Student: The target is an MBL fold metallo-hydrolase from Caldicellulosiruptor, possibly one domain of it, and the site is a patch of strands and adjoining loops. The binder is a nanobody.

Target sequence: MSYEIIFCPLYSGSSGNVILISYKDTTILVDAGVSFRKLTCALNKIGFNKKIDAILLSHDHSDHVKCAGVYFRKLNVPIITNYKTWEAIKNSIGKVDERNVHLIETGTSFSIGNIGIDTFSIPHDAKDPMGFCFYLGRKKISISTDLGHVNENVAQKIDFSDIILLEANHDVEMLLTGPYPYYLKQRIKSDIGHLSNEQAAQMILKLNLEKTKRIYLGHLSEENNHPDVALMTVKSILKEKGVFESFDFSLDVAQRYQPSLCSVL

Starting nanobody: QVQLVESGGGMVQPGGSLRLSCAASGFSVILRNMSWVRRAPGKGPEWVSTIEGFTGSTNYADSVKGRFTISRDNAKNTLYLQMNSLKPEDTALYYCAALLGDGEYAHWGQGTQVTVSS

A model of the two together, with the target as the first chain:
Amino acid sequence: MSYEIIFCPLYSGSSGNVILISYKDTTILVDAGVSFRKLTCALNKIGFNKKIDAILLSHDHSDHVKCAGVYFRKLNVPIITNYKTWEAIKNSIGKVDERNVHLIETGTSFSIGNIGIDTFSIPHDAKDPMGFCFYLGRKKISISTDLGHVNENVAQKIDFSDIILLEANHDVEMLLTGPYPYYLKQRIKSDIGHLSNEQAAQMILKLNLEKTKRIYLGHLSEENNHPDVALMTVKSILKEKGVFESFDFSLDVAQRYQPSLCSVL
Amino acid sequence: QVQLVESGGGMVQPGGSLRLSCAASGFSVILRNMSWVRRAPGKGPEWVSTIEGFTGSTNYADSVKGRFTISRDNAKNTLYLQMNSLKPEDTALYYCAALLGDGEYAHWGQGTQVTVSS
Repeated sequence: MSYEIIFCPLYSGSSGNVILISYKDTTILVDAGVSFRKLTCALNKIGFNKKIDAILLSHDHSDHVKCAGVYFRKLNVPIITNYKTWEAIKNSIGKVDERNVHLIETGTSFSIGNIGIDTFSIPHDAKDPMGFCFYLGRKKISISTDLGHVNENVAQKIDFSDIILLEANHDVEMLLTGPYPYYLKQRIKSDIGHLSNEQAAQMILKLNLEKTKRIYLGHLSEENNHPDVALMTVKSILKEKGVFESFDFSLDVAQRYQPSLCSVL
Repeated sequence: QVQLVESGGGMVQPGGSLRLSCAASGFSVILRNMSWVRRAPGKGPEWVSTIEGFTGSTNYADSVKGRFTISRDNAKNTLYLQMNSLKPEDTALYYCAALLGDGEYAHWGQGTQVTVSS
């Protein structure tokens, strides 16, 4: 054991998103969608007490960025995001010293301390939504939430990962029979909306999972999904295709209101 | 395409100075951890210095501390190594490297030769 990597989706869903990644002397938060109090509570629950070094913002939707200004001021750490996301949020998050905001173009690779980061475009209805691949020694962690459709370029980016966080927003049957108005059902199903449980399985089927230890299904709709339904649907599709005979990984659901099972590598 | 081109090497007497340059293309030098690594004749690679991406924090090998200074010019997208008080043991092929994280995903230049002799 020459190193310790910690990956934990602390909160996941429309009520707010934040993800913890830690490796050696470097700790990153991805997104800032929950209050600072909730962040602190989650970190205490998992026993995490290392300094946070940076905040990455994936896109401009409120459940990802609404507390970014508070995180910046309380943690005294830089914000990194792309130009269009920053332009969309800078006037809505309170005072931020822009000298400590670092803007990149989506598709750029960069380093934060010990962690290498590759960014890529995600098909989603935001100003400039991006996913991430994190390089931590010889390990790779990929985050592709808020994905609107099965996408070959995204699959190529997240391929050969040790850990994957992938969107599984809704069960198609639950969405169609549920209480949402027709126009919202159509938007969620659209190519820029959200990935269904069935489509999440289709994304997984495109991947070489040889070194994969865990896949988290994230951003589950509270009304149009359920953790047990998402797991059963994805497991059933993967079992039919022989995935569990070829590859050995855990499939888990990122939790909405509390920290998910942490991955330690 | 990520490319790194070193220059500024040459022959110098002990006690002399040289400034190495590394011109980067395909990425911004402030976005990566940038390093100088040297290979003396018959020896393996030896890390010399690193400048961290966004922070600009610098670190040096003990053998060069106080004599060498790593720096960068963001406008020219260029990494530098100022080498002062040069010694014969500094004779080596000097490489520029762009690191993603802690070094597993590095890009390398072709190297520039530094020779310190009477």

How do they meet?

Tutor: The binder's three CDR loops gather around the target strand containing Ser109, Phe110 and Ser111. All structures and binding outcomes here are predictions, with no measured affinities behind them. Numbering is sequential along each chain, not by an antibody scheme. Each step alters the template, meaning the best binder so far.

Student: What happens with Leu31 to Met in CDR1 and Asp102 to Leu in CDR3?

Tutor: Predicted binding is greatly reduced. In the template, Leu31 rests against target Phe110, while Asp102 makes a salt bridge to target Lys24 and a hydrogen bond to Tyr23. Leucine can form neither polar link, a plausible cause, but the variant has no reliable placement and the two effects cannot be separated.

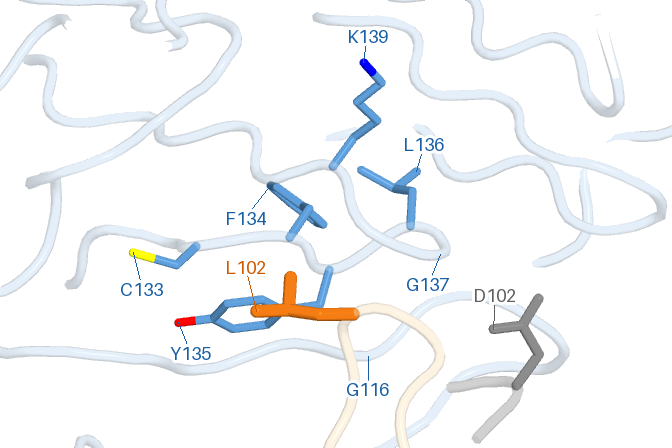
Asp102 to Leu overlaid on the template's pose, with the old side chain gray, the new one orange and target residues, including Tyr135 and Gly137, blue. In every panel, a dashed line is a polar contact in that particular model; some don't hold up in repeat predictions, and the text doesn't count them.

Student: And Leu31 to Gln alone?

Tutor: The modelled interaction gets stronger, and this becomes the template. Like leucine, Gln31 touches target Phe110 and pairs backbone to backbone with Ser111. An amide may suit these partly polar surroundings, but the unchanged contacts do not explain the gain.

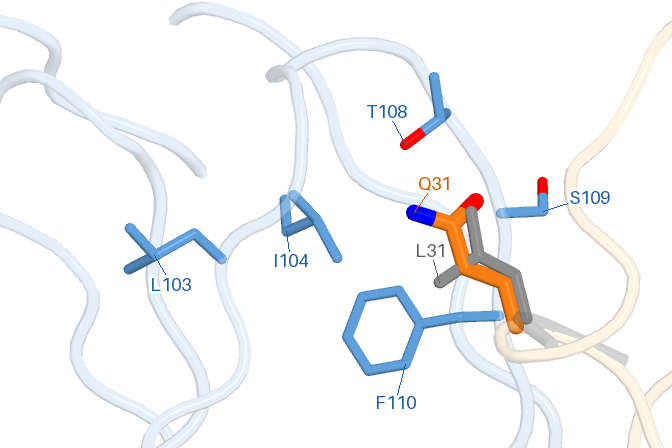
Leu31 to Gln beside target Ile104, Thr108, Ser109 and Phe110.

Student: What about Phe54 to Tyr in CDR2, with Leu100 to Gln and Gly101 to Tyr in CDR3?

Tutor: The calculation strongly disfavors them. The template's Phe54 lies against target His102 and Phe110, its Leu100 also meets Phe110, and its Gly101 backbone bonds to target Ser111. Added polarity and bulk could disrupt this close fit, though no trustworthy pose emerges to show how.

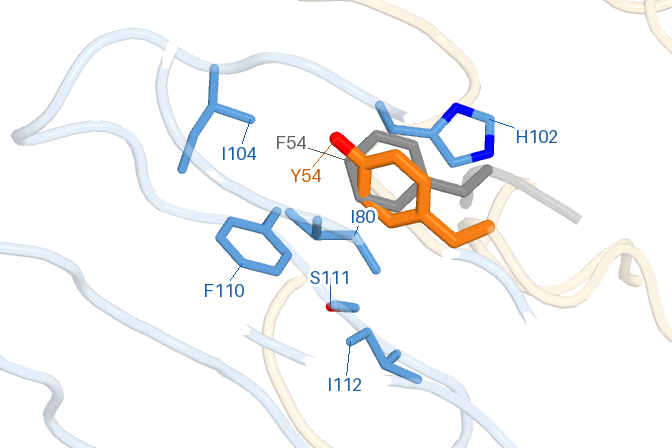
Phe54 to Tyr near target Ile80, His102, Ile104 and Phe110.

Student: How do Gly53 to Ala and Ser57 to Asn in CDR2 fare with Leu99 to Arg in CDR3?

Tutor: They are predicted to boost binding, and all three enter the template. Ala53 packs against target Ser111, which glycine only grazes, so its methyl may fill a small gap. Binder residue 57 still makes no lasting contact, and residue 99 keeps its backbone bond to Ser111. Elsewhere, binder Arg32 gains packing and a hydrogen bond with target Ser109, while CDR3 loses contacts with target Gly116, Tyr135 and Gly137. No single substitution can take the credit.

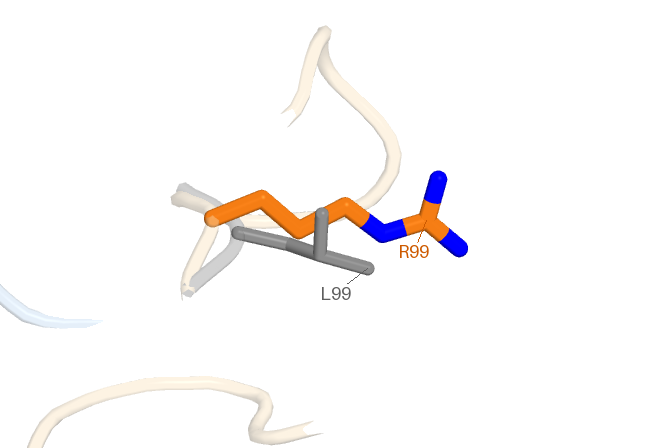
Leu99 to Arg, with no target residue near enough to be drawn.

Student: Suppose CDR1 takes Arg32 to Lys and Asn33 to Gln?

Tutor: That variant is far less likely to bind, by the model. The original side chains hydrogen-bond to the target backbone, at Ser109 and Gly113 respectively. The replacements keep the charge and the amide but alter their reach, which may matter, although the new arrangement is too uncertain to read.

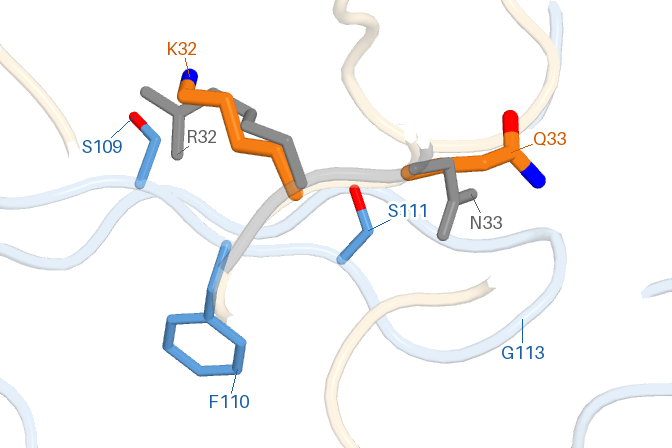
Arg32 to Lys and Asn33 to Gln near target Ser109, Ser111 and Gly113.

Student: What of Arg32 to Glu, Glu52 to Thr in CDR2, and Asp102 to Asn?

Tutor: The modelled interaction gets much weaker, with no dependable pose. The charge facing target Ser109 is reversed, and the one paired with target Lys24 is removed. Either could hurt, whereas binder Glu52 has no stable target contact to lose.

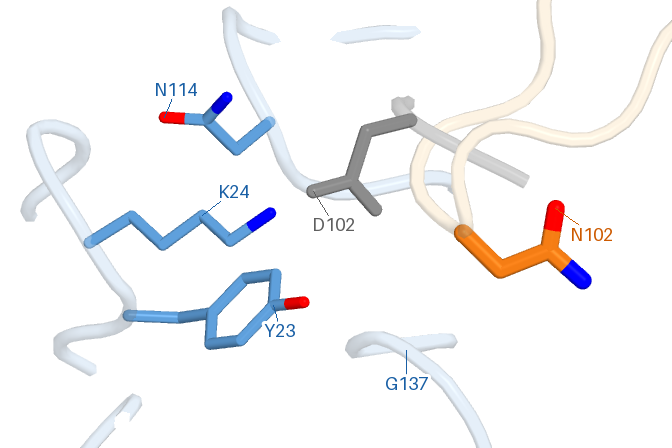
Asp102 to Asn overlaid on the template's pose, near target Tyr23, Lys24 and Asn114.

Student: What does Leu100 to Ser do by itself?

Tutor: It is predicted to diminish binding sharply. Leucine covers target Ser109 and Phe110, while serine merely brushes the surface. Binder Arg32 also loses its hold on Ser109, although Gln31 picks up a bond to that residue's backbone. A small hydroxyl side chain probably cannot replace leucine's hydrophobic packing.

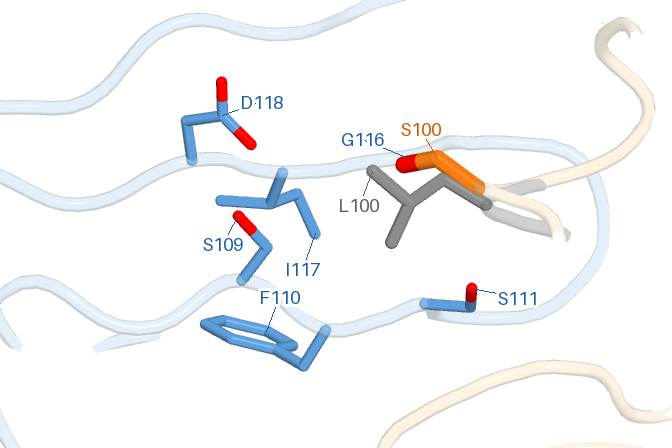
Leu100 to Ser near target Ser109, Phe110 and Gly116.

Student: And Phe54 to Leu?

Tutor: Predicted binding is reduced. Leucine still touches target His102 and Phe110, and binder Leu100 regains contact with target Gly116. Since the partners remain, I infer that a broad, flat ring fits against those two target rings better than a branched chain does.

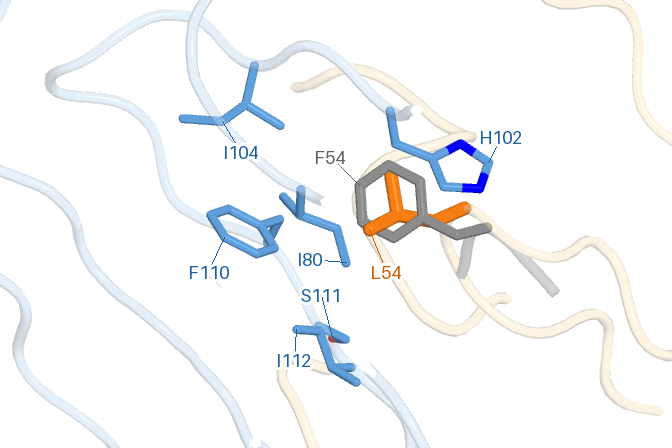
Phe54 to Leu near target Ile80, His102, Ile104 and Phe110.

Student: How about Arg32 to Tyr and Asn33 to Tyr, plus Ala106 to Pro in CDR3?

Tutor: This step is disfavored by the calculation. Tyr32 keeps the packing on target Ser109 but lacks arginine's hydrogen bond. Tyr33 retains the bond to target Gly113 and adds packing there and on Ser111, while binder residue 106 has no steady contact either way. Binder Gln31 gains bonds to target Thr108 and Ser109, yet Arg99 loses its backbone bond to Ser111. A bulky ring or rigid proline might strain the loops.

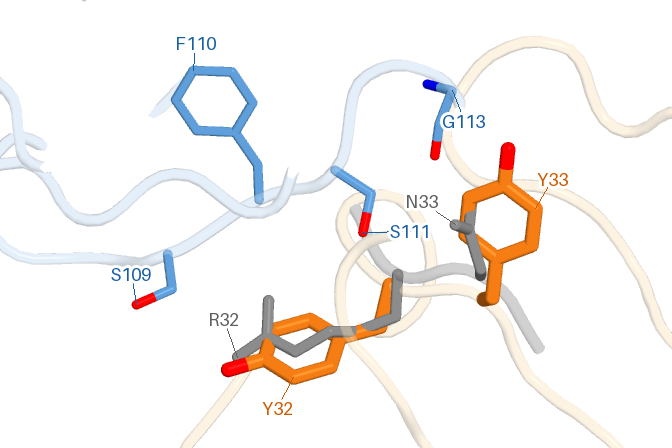
Arg32 to Tyr and Asn33 to Tyr beside target Ser109, Ser111 and Gly113.

Student: What if Asp102 to Asn is the only substitution?

Tutor: Predicted binding is greatly reduced. Asparagine still touches target Lys24 and Asn114 and keeps the backbone pairing with Asn114, but the salt bridge and the contacts with target Tyr23 disappear. The two side chains are nearly the same shape, which points to the negative carboxylate as the important feature.

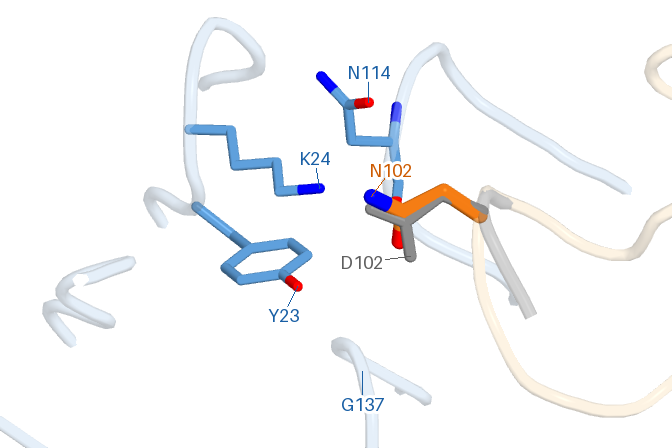
Asp102 to Asn beside target Tyr23, Lys24 and Asn114.

Student: And Arg32 to Val?

Tutor: The modelled interaction gets weaker. Valine hardly reaches the strand that arginine bonds to, and the binder shifts. Its Gln31 and Asn33 gain hydrogen bonds, but Leu100 comes off target Ser109 and Phe110, and Gly101 loses its bond to target Ser111. A short, branched side chain may support the original seating poorly.

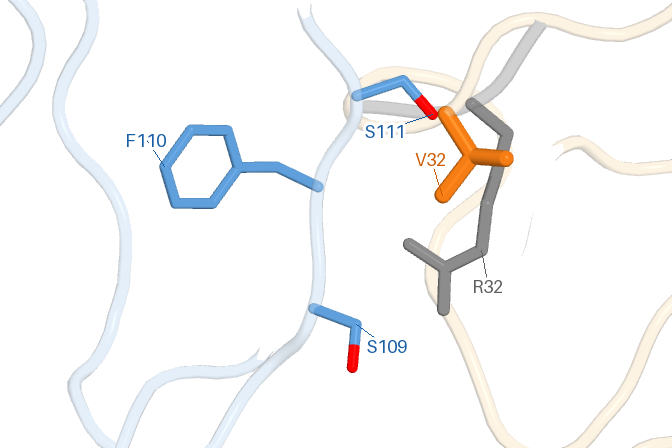
Arg32 to Val near target Ser109, Phe110 and Ser111.

Student: What follows from Asn33 to Thr, Leu100 to Tyr and Gly101 to Asp?

Tutor: By the model, this nanobody is much less likely to bind, and it cannot be placed with confidence. Threonine may fall short of target Gly113, tyrosine may crowd leucine's place against target Phe110, and aspartate adds bulk and charge where glycine bonds to target Ser111. Their shares are unknown.

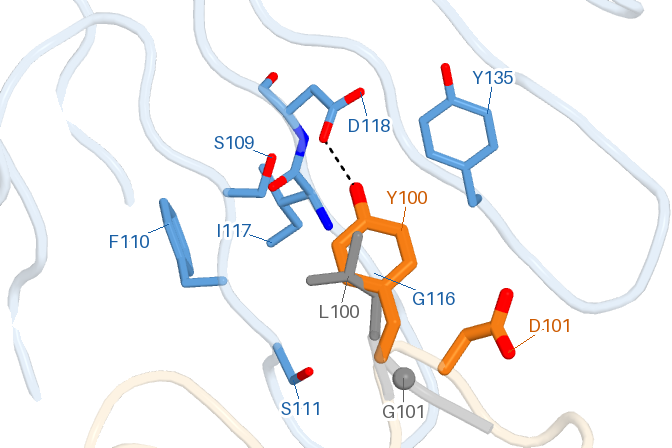
Leu100 to Tyr and Gly101 to Asp near target Phe110, Ser111, Asp118 and Tyr135.

Student: And Phe54 to His, Arg99 to Asn and Asp102 to Tyr?

Tutor: They are heavily disfavored by the calculation, leaving no convincing pose. Losing the carboxylate that pairs with target Lys24 could be enough, judging from Asp102 to Asn alone. Histidine also offers target Phe110 a more polar ring, while the effect at binder position 99, a backbone contact, is unclear.

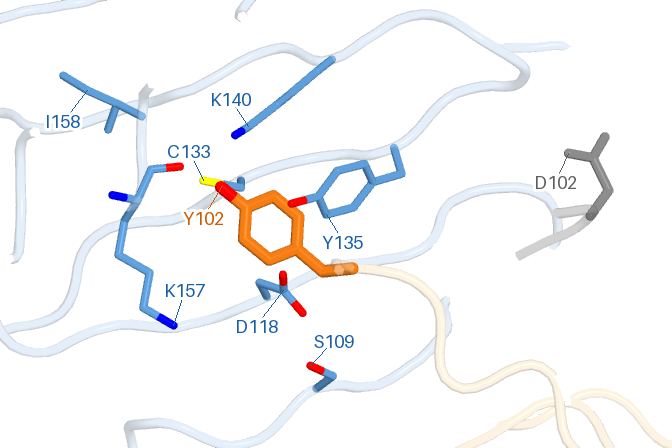
Asp102 to Tyr overlaid on the template's pose, with target Asp118, Tyr135 and Lys140.

Student: What about Arg32 to Tyr with Arg99 to Ser?

Tutor: Predicted binding is improved, and both join the template. Tyr32 lies against target Ser109 without arginine's hydrogen bond, Ser99 preserves the backbone bond to target Ser111, and binder Gln31 gains bonds to target Thr108 and the Ser109 backbone. Those gains also occur in disfavored variants, so keeping the CDR3 contacts alongside them may be what counts. Neither substitution is tested alone.

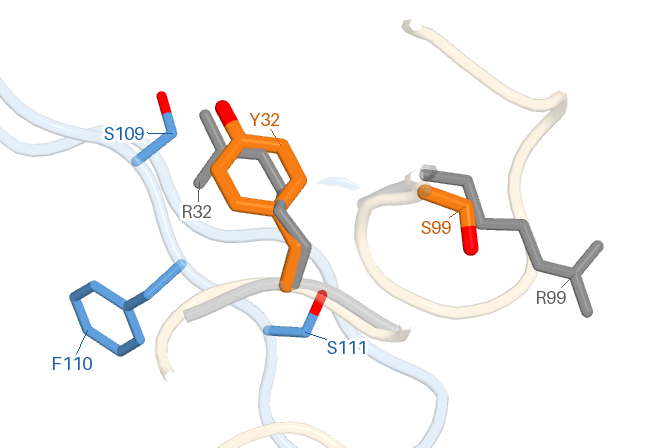
Arg32 to Tyr and Arg99 to Ser with target Ser109, Phe110 and Ser111.

Student: How do Asn33 to Gln, Leu100 to Ile and Gly101 to Tyr fare?

Tutor: They are predicted to diminish binding severely. The template's residues meet target Gly113, Phe110 and Ser111 respectively. A longer amide, different branching and a ring in place of glycine could each spoil that fit, but no reliable structure distinguishes these possibilities.

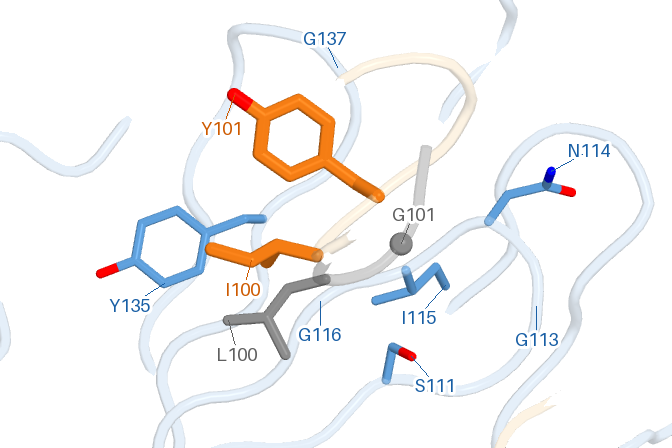
Leu100 to Ile and Gly101 to Tyr near target Ser111, Asn114, Gly116 and Tyr135.

Student: Which design comes out best overall?

Tutor: The template carrying Leu31 to Gln, Arg32 to Tyr, Gly53 to Ala, Ser57 to Asn and Leu99 to Ser. By the model, it is far more likely to bind than the start, and its interface is confidently predicted.

Its sequence: QVQLVESGGGMVQPGGSLRLSCAASGFSVIQYNMSWVRRAPGKGPEWVSTIEAFTGNTNYADSVKGRFTISRDNAKNTLYLQMNSLKPEDTALYYCAASLGDGEYAHWGQGTQVTVSS

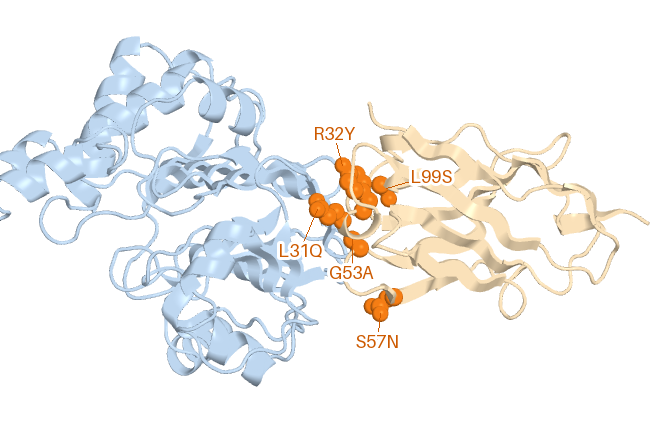
The final complex, with the target pale blue, the binder pale orange and side chains that differ from the start as orange spheres.

Student: So what does this target want from a binder?

Tutor: The predictions most clearly favor three binder side chains: the carboxylate of Asp102 for target Tyr23 and Lys24, hydrophobic Leu100 against target Ser109 and Phe110, and aromatic Phe54 among target Ile80, His102, Ile104 and Phe110. They also favor glutamine over leucine at binder position 31, and backbone bonds from positions 31, 99 and 101 to target Ser111.

The binder's Tyr32, Ala53 and Ser99 are supported only in combinations, as is keeping Asn33 and Gly101, which change only in disfavored variants. The calculations argue against neutralizing the binder's Asp102, making its Leu100 small and polar, removing the ring from Phe54, or shortening position 32 to valine.